# Designing an Fv against a ribosomal protein L23/L25 N-terminal domain-containing protein

The starting design is an antibody Fv that sits across an acidic loop and the adjoining helix of its target, a ribosomal protein L23/L25 N-terminal domain-containing protein. All complexes here are modeled, so structures and binding outcomes are predictions rather than measurements.

Target: MKKIEDNNTLLFIVDVKANKHQIKQAVKKLYDTDVAKVNTFIQPNGEKKAYVRLAPDYDALDVANEIGVI

Starting design: VH: QVQLQQPGAELVKPGASVKVSCKASGYTSTRALFYWVKQRPGQGLEWIGRINPKYGRTNYNQKFKGKATLTVDKSSSTAYMQLSSLTSEDSAVYYCAISLRKPGKREEYWGQGTSVTVSS VL: DIVMTQSQKFMSTSVGDRVSVTCKASQNIDKKLAWYQQKPGQSPKALIYSAKNRFSGVPDRFTGSGSGTDFTLTISNVQSEDLAEYFCQQRYSLPLTFGAGTKLELK

A model of the two together, with the target as the first chain:
């Protein structure tokens, strides 16, 4: 599940075992996109959300369109 | 060769508005962002904001919200920056730039600048 | 806003020398740092992105280094055409911010 948030940020549901570095590297590899910051939290249902803020050189809308979310 | 054309100079009166153009040629449009920079003599460089020409989506430096409005005309590949309610503080050289992302490669091109002079 | 500090406003050098321009960020910006060159009467030219990577067409005598808060642009074998002002810019968070610049002059 992917969503564009304010502030150039994409929302992912990720493996609960994934750390911030792994998420950052996965986004870079899969979407050819540089990441500025990752914030994660585990929801009550046990799923891990990752808020991935892209570097300002990238627009989250470009990435979302390429993924097919929009 | 990517090139950005800006008008060389604009002379405007206090309180008026000015719209600065930035016509781009020669770029491919996979991932591109236009952005604008202000430079006053002796004051260095200030980032004003950016616009994605594909969607018209903007991000502004909060300092320039209400002062600058960024738009794009996709059919002519031209970005615009409108400065409103001009004061002497707005007298500066304004640059447009385009940032391009290609696989394994980054390119960035700058216009030659537009000198905006606000005079009473 | 992230403040970028270039502590030296002017630096004197000679053709053939090695010179280093420094830049300090007010917070950790990872490697999200660019360097620009601006010659008198010209627009800025992008030199370095992501702290160490040269843009296309930039001579390899320009090298960038650093991460976190402390960054350096090194110019080896300085040429007369390298006389310019050099700016760092953070690309970690909006608004993008520049250092105040360092002017490189001949002795």
């Amino acid at each position: 599940m992917k969503k564009i948030e304010d502030n150039n940020t994409l929302l992912f549901i990720v493996d609960v075992k994934a750390n911030k570095h792994q998420i950052k590297q996965a986004v870079k590899k899969l979407y050819d996109t540089d990441v500025a910051k990752v914030n994660t939290f585990i929801q009550p249902n046990g799923e891990k959300k990752a808020y991935v803020r892209l570097a300002p050189d990238y627009d989250a809308l470009d990435v979302a369109n390429e993924i097919g979310v929009i | 060769q990517v090139q950005l054309q800006q008008p060389g100079a604009e002379l405007v009166k206090p309180g008026a508005s000015v719209k600065v153009s930035c016509k781009a040629s020669g770029y491919t449009s996979t991932r591109a962002l236009f952005y604008w920079v202000k430079q006053r003599p002796g004051q260095g460089l200030e980032w004003i904001g950016r616009i994605n020409p594909k969607y018209g989506r903007t991000n502004y430096n909060q300092k320039f919200k209400g002062k600058a409005t960024l738009t794009v005309d996709k059919s002519s590949s031209t970005a615009y920056m409108q400065l409103s309610s001009l004061t002497s503080e707005d007298s500066a050289v304004y640059y447009c730039a385009i940032s391009l992302r290609k696989p394994g490669k980054r390119e960035e091109y700058w216009g030659q600048g537009t000198s905006v002079t606000v005079s009473s | 806003d992230i403040v970028m500090t270039q502590s030296q406003k002017f630096m004197s050098t000679s053709v053939g020398d090695r010179v280093s321009v420094t830049c300090k960020a007010s917070q950790n910006i990872d490697k999200k740092l660019a360097w620009y060159q601006q010659k008198p009467g010209q627009s800025p030219k992008a030199l370095i992105y992501s702290a160490k990577n040269r843009f296309s067409g930039v001579p390899d005598r320009f090298t960038g280094s650093g991460s976190g808060t402390d960054f350096t642009l090194t110019i080896s074998n300085v040429q007369s055409e390298d006389l310019a002002e050099y700016f760092c810019q953070q690309r970690y968070s909006l608004p993008l911010t520049f250092g105040a610049g360092t002017k490189l002059e001949l002795k």

Numbering is sequential along each chain. Binder residues are marked HC (heavy chain) or LC (light chain), and unmarked residues are the target's.

The heavy chain offers basic side chains to target Asp57, Asp59, Asp62 and Glu66, while HC Leu33 rests against Asp57 and Tyr58. The light chain covers Asp34, Ala55 and Pro56 and also reaches Asp57. Each variant is built on, and compared with, the incumbent, the best design so far.

## CDR-H2 and the target helix

Let's talk about HC Y55K with HC R57Y. The pair is predicted to hurt binding. In the incumbent, HC Tyr55 lies against Leu61 and Asp62, and HC Arg57 touches Leu61 and forms a salt bridge with Asp59. The variant cannot be placed reliably, so its contacts are unknown. Losing the aromatic cover or the salt bridge could each be responsible.

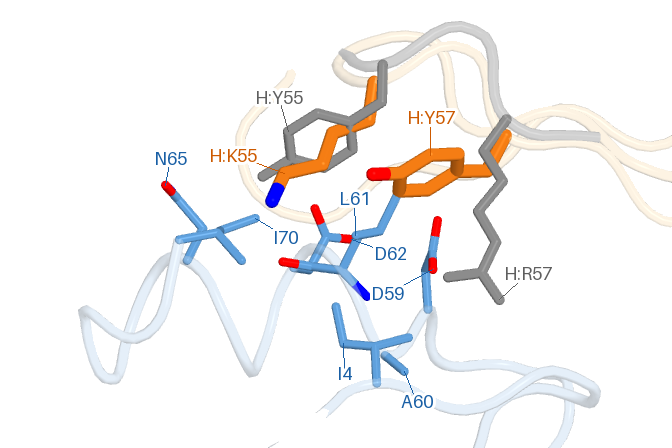
HC Y55K and R57Y overlaid on the earlier pose near Asp59, Leu61 and Asp62, with old side chains gray, new ones orange and target residues blue. Dashes in these pictures mark polar contacts in a single prediction; some don't hold up in repeat predictions, and the text doesn't count them.

HC R57V alone is strongly unfavorable for predicted binding. Again the model settles on no trustworthy placement. Valine is short, branched and uncharged, so it cannot reproduce arginine's pairing with Asp59, though that need not be the whole explanation.

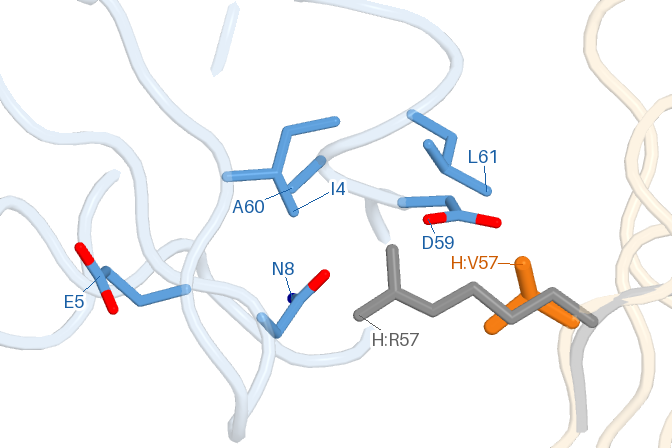
HC R57V overlaid on the earlier pose near Asp59 and Leu61.

## CDR-L1 and the contacts around the acidic loop

LC K32Y appears to improve binding in the model. Tyrosine keeps lysine's contact with Asp34 and its hydrogen bond to the Val35 backbone, but gives up the Asp34 salt bridge and the Ala55 contact. LC Lys31 also ends up near the like-charged target Lys28. The contacts don't explain the gain, but they suggest that this salt bridge is dispensable. The variant becomes the incumbent.

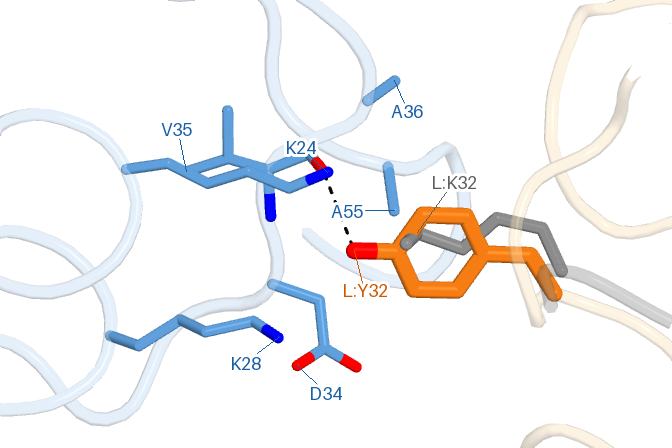
LC K32Y with Asp34, Val35, Ala36 and Ala55.

HC L33I with LC Y92F leaves predicted binding about unchanged. Isoleucine only grazes the loop where leucine pressed against Asp57, while phenylalanine meets Ala36 just as tyrosine did. Elsewhere, HC Arg31 loses its hydrogen bond to Thr33 and HC Asn52 loosens against Asp59. Neither substitution is kept.

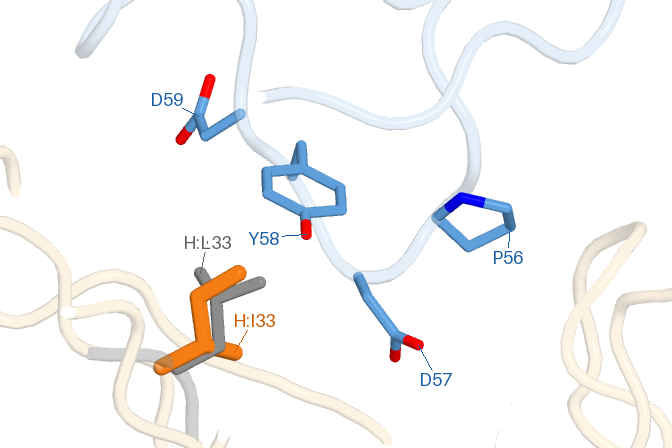
HC L33I beside Pro56, Asp57, Tyr58 and Asp59.

Now consider HC N52E, which is predicted to hurt binding badly. HC Asn52 hydrogen-bonds to both Asp59 and Asp62, and the variant yields no dependable pose. Glutamate would replace a hydrogen-bond donor with a negative charge beside those carboxylates, a plausible strain in this design.

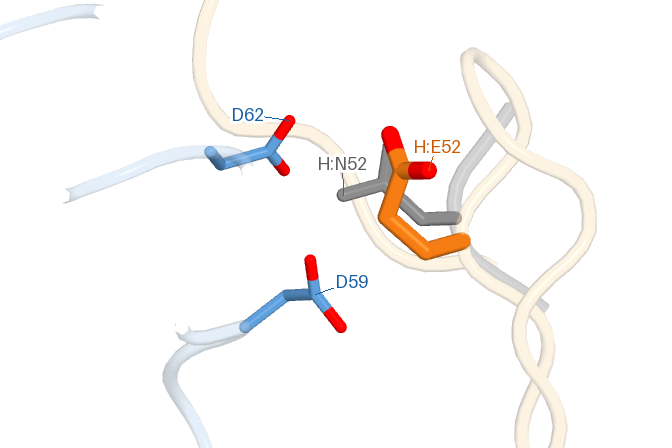
HC N52E with Asp59 and Asp62.

LC Y32L with LC L94F is favorable for predicted binding. LC Leu32 loses the Val35 hydrogen bond but nestles against Asp34, Ala36 and Ala55. LC Phe94 keeps the Pro56 contact and extends to Asn8, while HC Arg31 slips off Asp62. Broader nonpolar coverage is a likely reason, though the credit can't be divided. Both substitutions are carried forward.

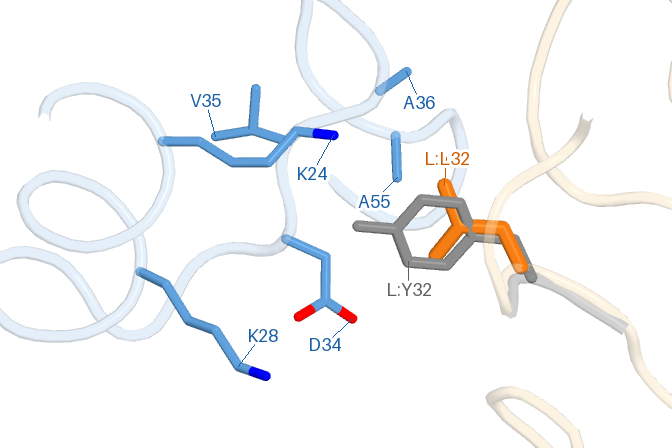
LC Y32L with Asp34, Val35, Ala36 and Ala55.

HC N52E with HC R101I appears to have little effect on modeled binding. HC Glu52 sits against the like-charged Asp59 and Asp62 without asparagine's hydrogen bonds. HC Ile101 lies against Asp57 and Tyr58, giving up arginine's salt bridge to Asp32 and hydrogen bond to Tyr58.

Neighbors may compensate: HC Arg50 bonds to Asn8, HC Tyr55 reaches Asn65 and HC Arg57 closes on Asp59, although LC Leu32 leaves Asp34. The cost of glutamate seems to depend on context, and both its partner substitution and the light chain differ from before. The incumbent stays.

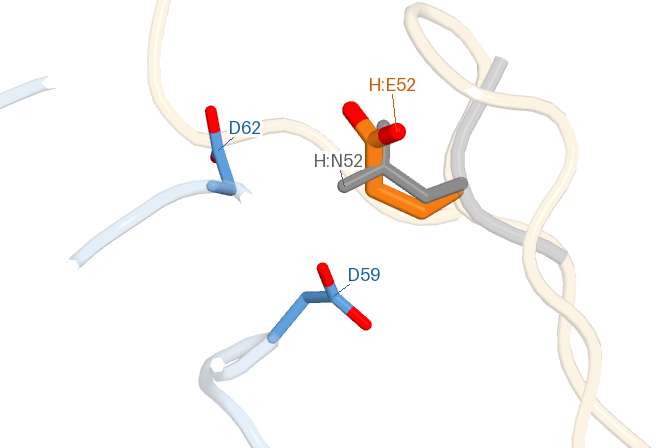
HC N52E next to Asp59 and Asp62.

## Pro56 to Asp62, and the light-chain rim

HC L33V weakens predicted binding. Leucine rests on Asp57 and Tyr58, whereas the shorter valine only brushes Asp57. HC Arg31 regains Asp62 and HC Arg50 bonds to Asn8, but these apparently don't make up for the lost fit.

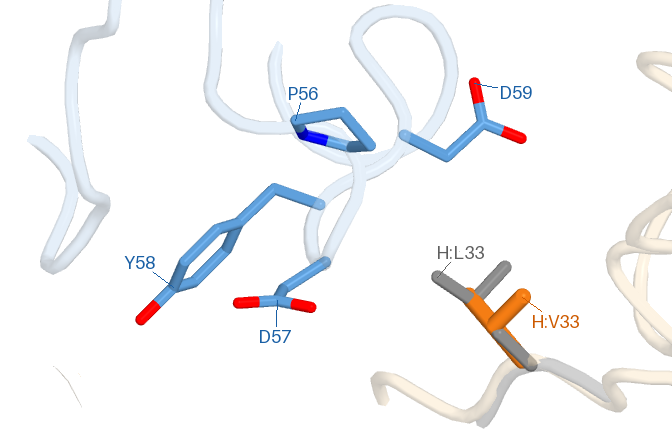
HC L33V beside Pro56, Asp57, Tyr58 and Asp59.

Take LC L96Y next. It is expected to hurt binding severely. Tyrosine keeps leucine's Pro56 contact and adds hydrogen bonds to the backbone and side chain of Asp57. HC Arg31 gains contact with Asp62, while LC Leu32 loses Ala55. These changes hardly explain so large a drop, though a bulky ring may crowd the center of the interface.

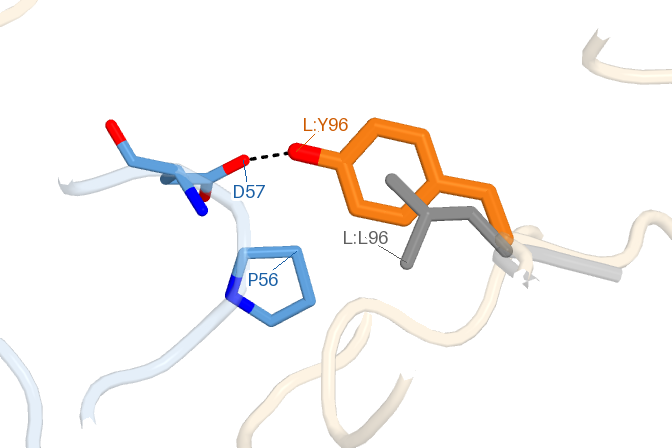
LC L96Y with Pro56 and Asp57.

HC L33M is unfavorable for predicted binding. Methionine merely skims Asp57, Tyr58 and Asp59, and a new hydrogen bond from HC Tyr35 to Asp57 doesn't rescue it. Methionine is hydrophobic and long enough, so leucine's shape probably matters.

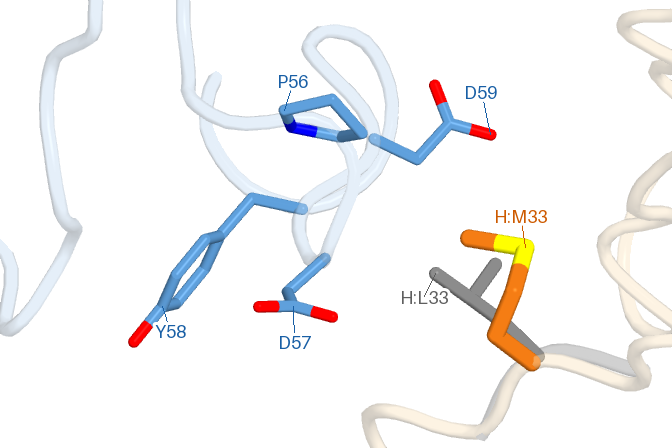
HC L33M beside Pro56, Asp57, Tyr58 and Asp59.

LC D30I appears to make no real difference to computed binding. Aspartate's salt bridge to Lys24 gives way to faint contact with Lys24, Val35 and Ala36, and HC Arg31 picks up Asp62. This peripheral ion pair seems to contribute little, and the incumbent stands.

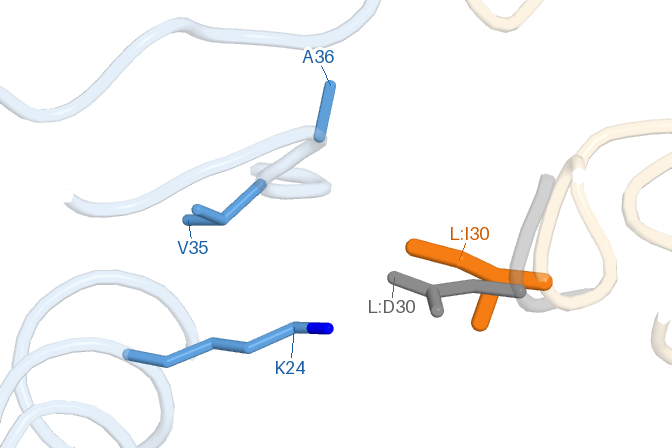
LC D30I with Lys24, Val35 and Ala36.

HC N52K sharply weakens predicted binding. Lysine touches Asp59 and Asp62 and forms a salt bridge with the latter, but asparagine's hydrogen bonds are gone. HC Arg31 also loses its bonds to the Tyr31 and Asp32 backbone, and HC Leu33 loses Tyr58. The longer side chain may disturb the seating of CDR-H1, despite its complementary charge.

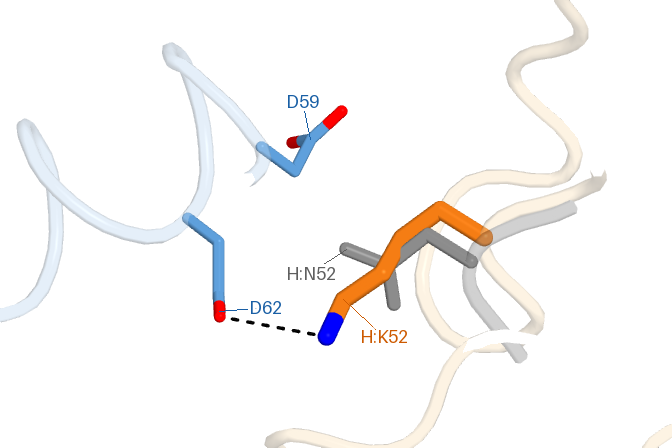
HC N52K with Asp59 and Asp62.

## The CDR3 loops and their neighbors

Let's turn to LC R91K, which is predicted to help binding. Lysine keeps both the close contact and the salt bridge that arginine made with Asp57. The visible gains lie elsewhere, with HC Arg31 against Asp62 and HC Arg50 bonded to Asn8. Those also appeared with HC L33V, so they can't fully explain the result; the slimmer lysine may simply fit better. This is the new incumbent.

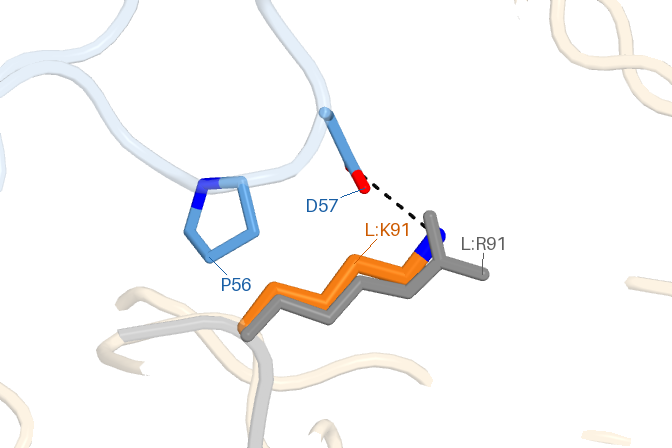
LC R91K with Pro56 and Asp57.

HC S99L with LC S93E is neutral for predicted binding. HC Leu99 firms up serine's marginal contact with Asp57, and HC Arg31 gains a hydrogen bond to Thr33. LC Glu93, like the serine before it, stays at the fringe of Arg53 and Pro56. Neither is adopted.

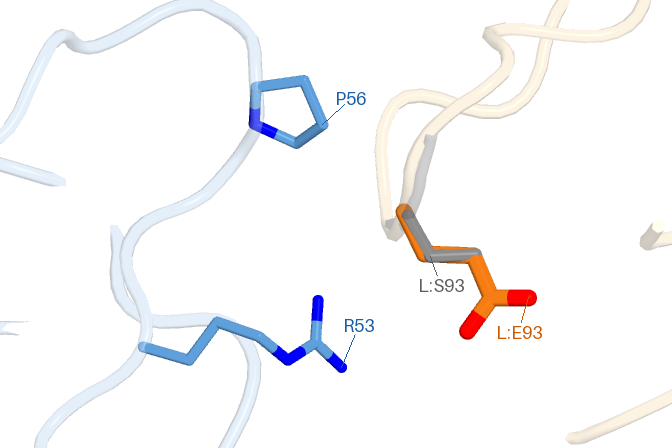
LC S93E with Arg53 and Pro56.

HC L33A appears to impair modeled binding greatly. Alanine loses Tyr58 and scarcely reaches Asp57, probably leaving a gap. HC Arg101 gains contact with Asp32 and a bond to its backbone, to little apparent benefit. The smallest replacement tried here fares worst.

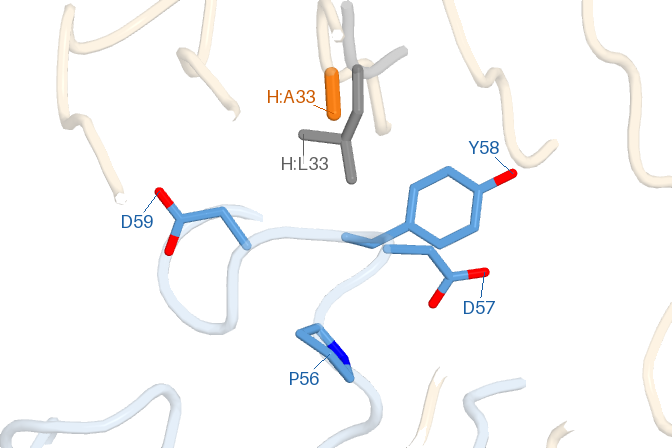
HC L33A beside Pro56, Asp57, Tyr58 and Asp59.

LC S93E by itself leaves predicted binding essentially unchanged. Both side chains only graze Arg53 and Pro56, and glutamate forms no salt bridge with the arginine. It is not kept, and the result suggests that HC S99L was roughly neutral too.

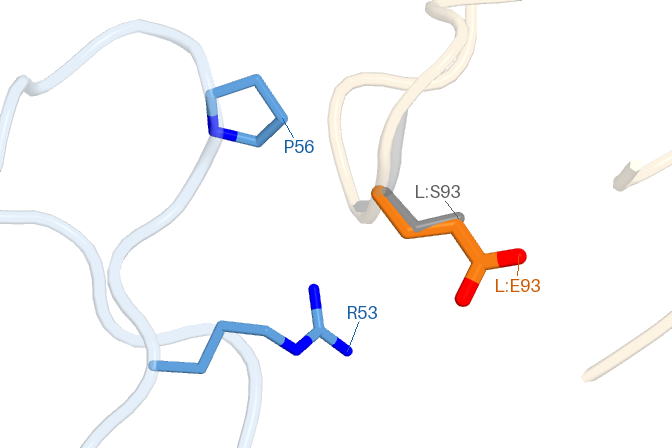
LC S93E near Arg53 and Pro56.

Consider HC R57S with HC R101H. Together they don't appreciably change predicted binding. HC Ser57 loses the Asp59 salt bridge and most contact with Leu61. HC His101 gives up arginine's Asp57 salt bridge and Tyr58 hydrogen bond, but stays against Tyr58 and bonds to Asp32. So HC Arg57 is not always essential: serine may suit the loop better than valine, or the other changes may compensate. The incumbent remains.

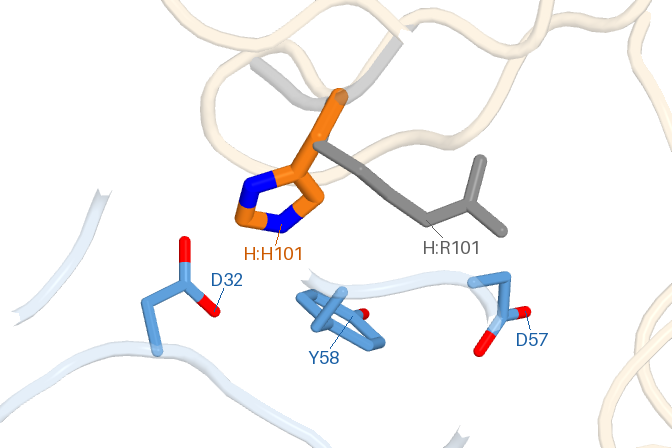
HC R101H with Asp32, Asp57 and Tyr58.

## The whole interface

The best design carries LC K32L (by way of tyrosine), LC R91K and LC L94F, with the heavy chain unchanged. It is predicted to bind far better than the start, and its interface is modeled with confidence.

Final design: VH: QVQLQQPGAELVKPGASVKVSCKASGYTSTRALFYWVKQRPGQGLEWIGRINPKYGRTNYNQKFKGKATLTVDKSSSTAYMQLSSLTSEDSAVYYCAISLRKPGKREEYWGQGTSVTVSS VL: DIVMTQSQKFMSTSVGDRVSVTCKASQNIDKLLAWYQQKPGQSPKALIYSAKNRFSGVPDRFTGSGSGTDFTLTISNVQSEDLAEYFCQQKYSFPLTFGAGTKLELK

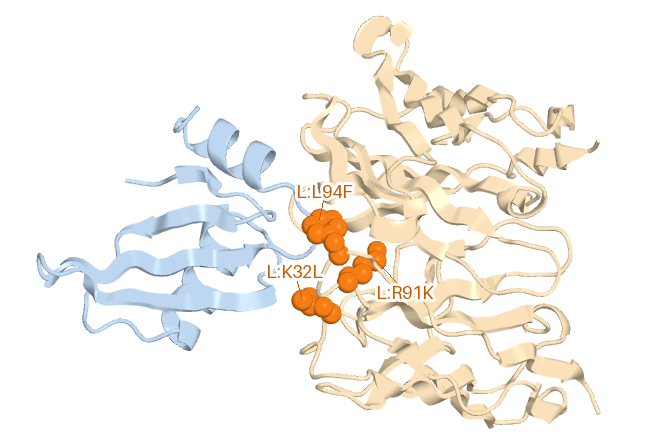
The whole final complex, with the target pale blue, the binder pale orange and side chains that differ from the start as orange spheres.

## What this target wants

The predictions favor a close fit around target Pro56 to Asp62. That means leucine at HC 33 against Asp57 and Tyr58, neutral asparagine at HC 52 for Asp59 and Asp62, lysine at LC 91 for Asp57, and leucine at LC 96 on Pro56. They also favor the nonpolar pairing of LC Leu32 over Ala36 and Ala55 with LC Phe94 on Pro56.

HC Arg31, Arg50, Lys54 and Arg106 supply a basic surround for the acidic surface, though none was varied. LC 30 and LC 93 look tolerant, and HC 101 accepts other side chains in the combinations tried.

The models argue against smaller residues or methionine at HC 33, tyrosine at LC 96, valine at HC 57 and lysine at HC 52, where glutamate is also risky. An added salt bridge or hydrogen bond is not expected to pay off if it disturbs the surrounding fit.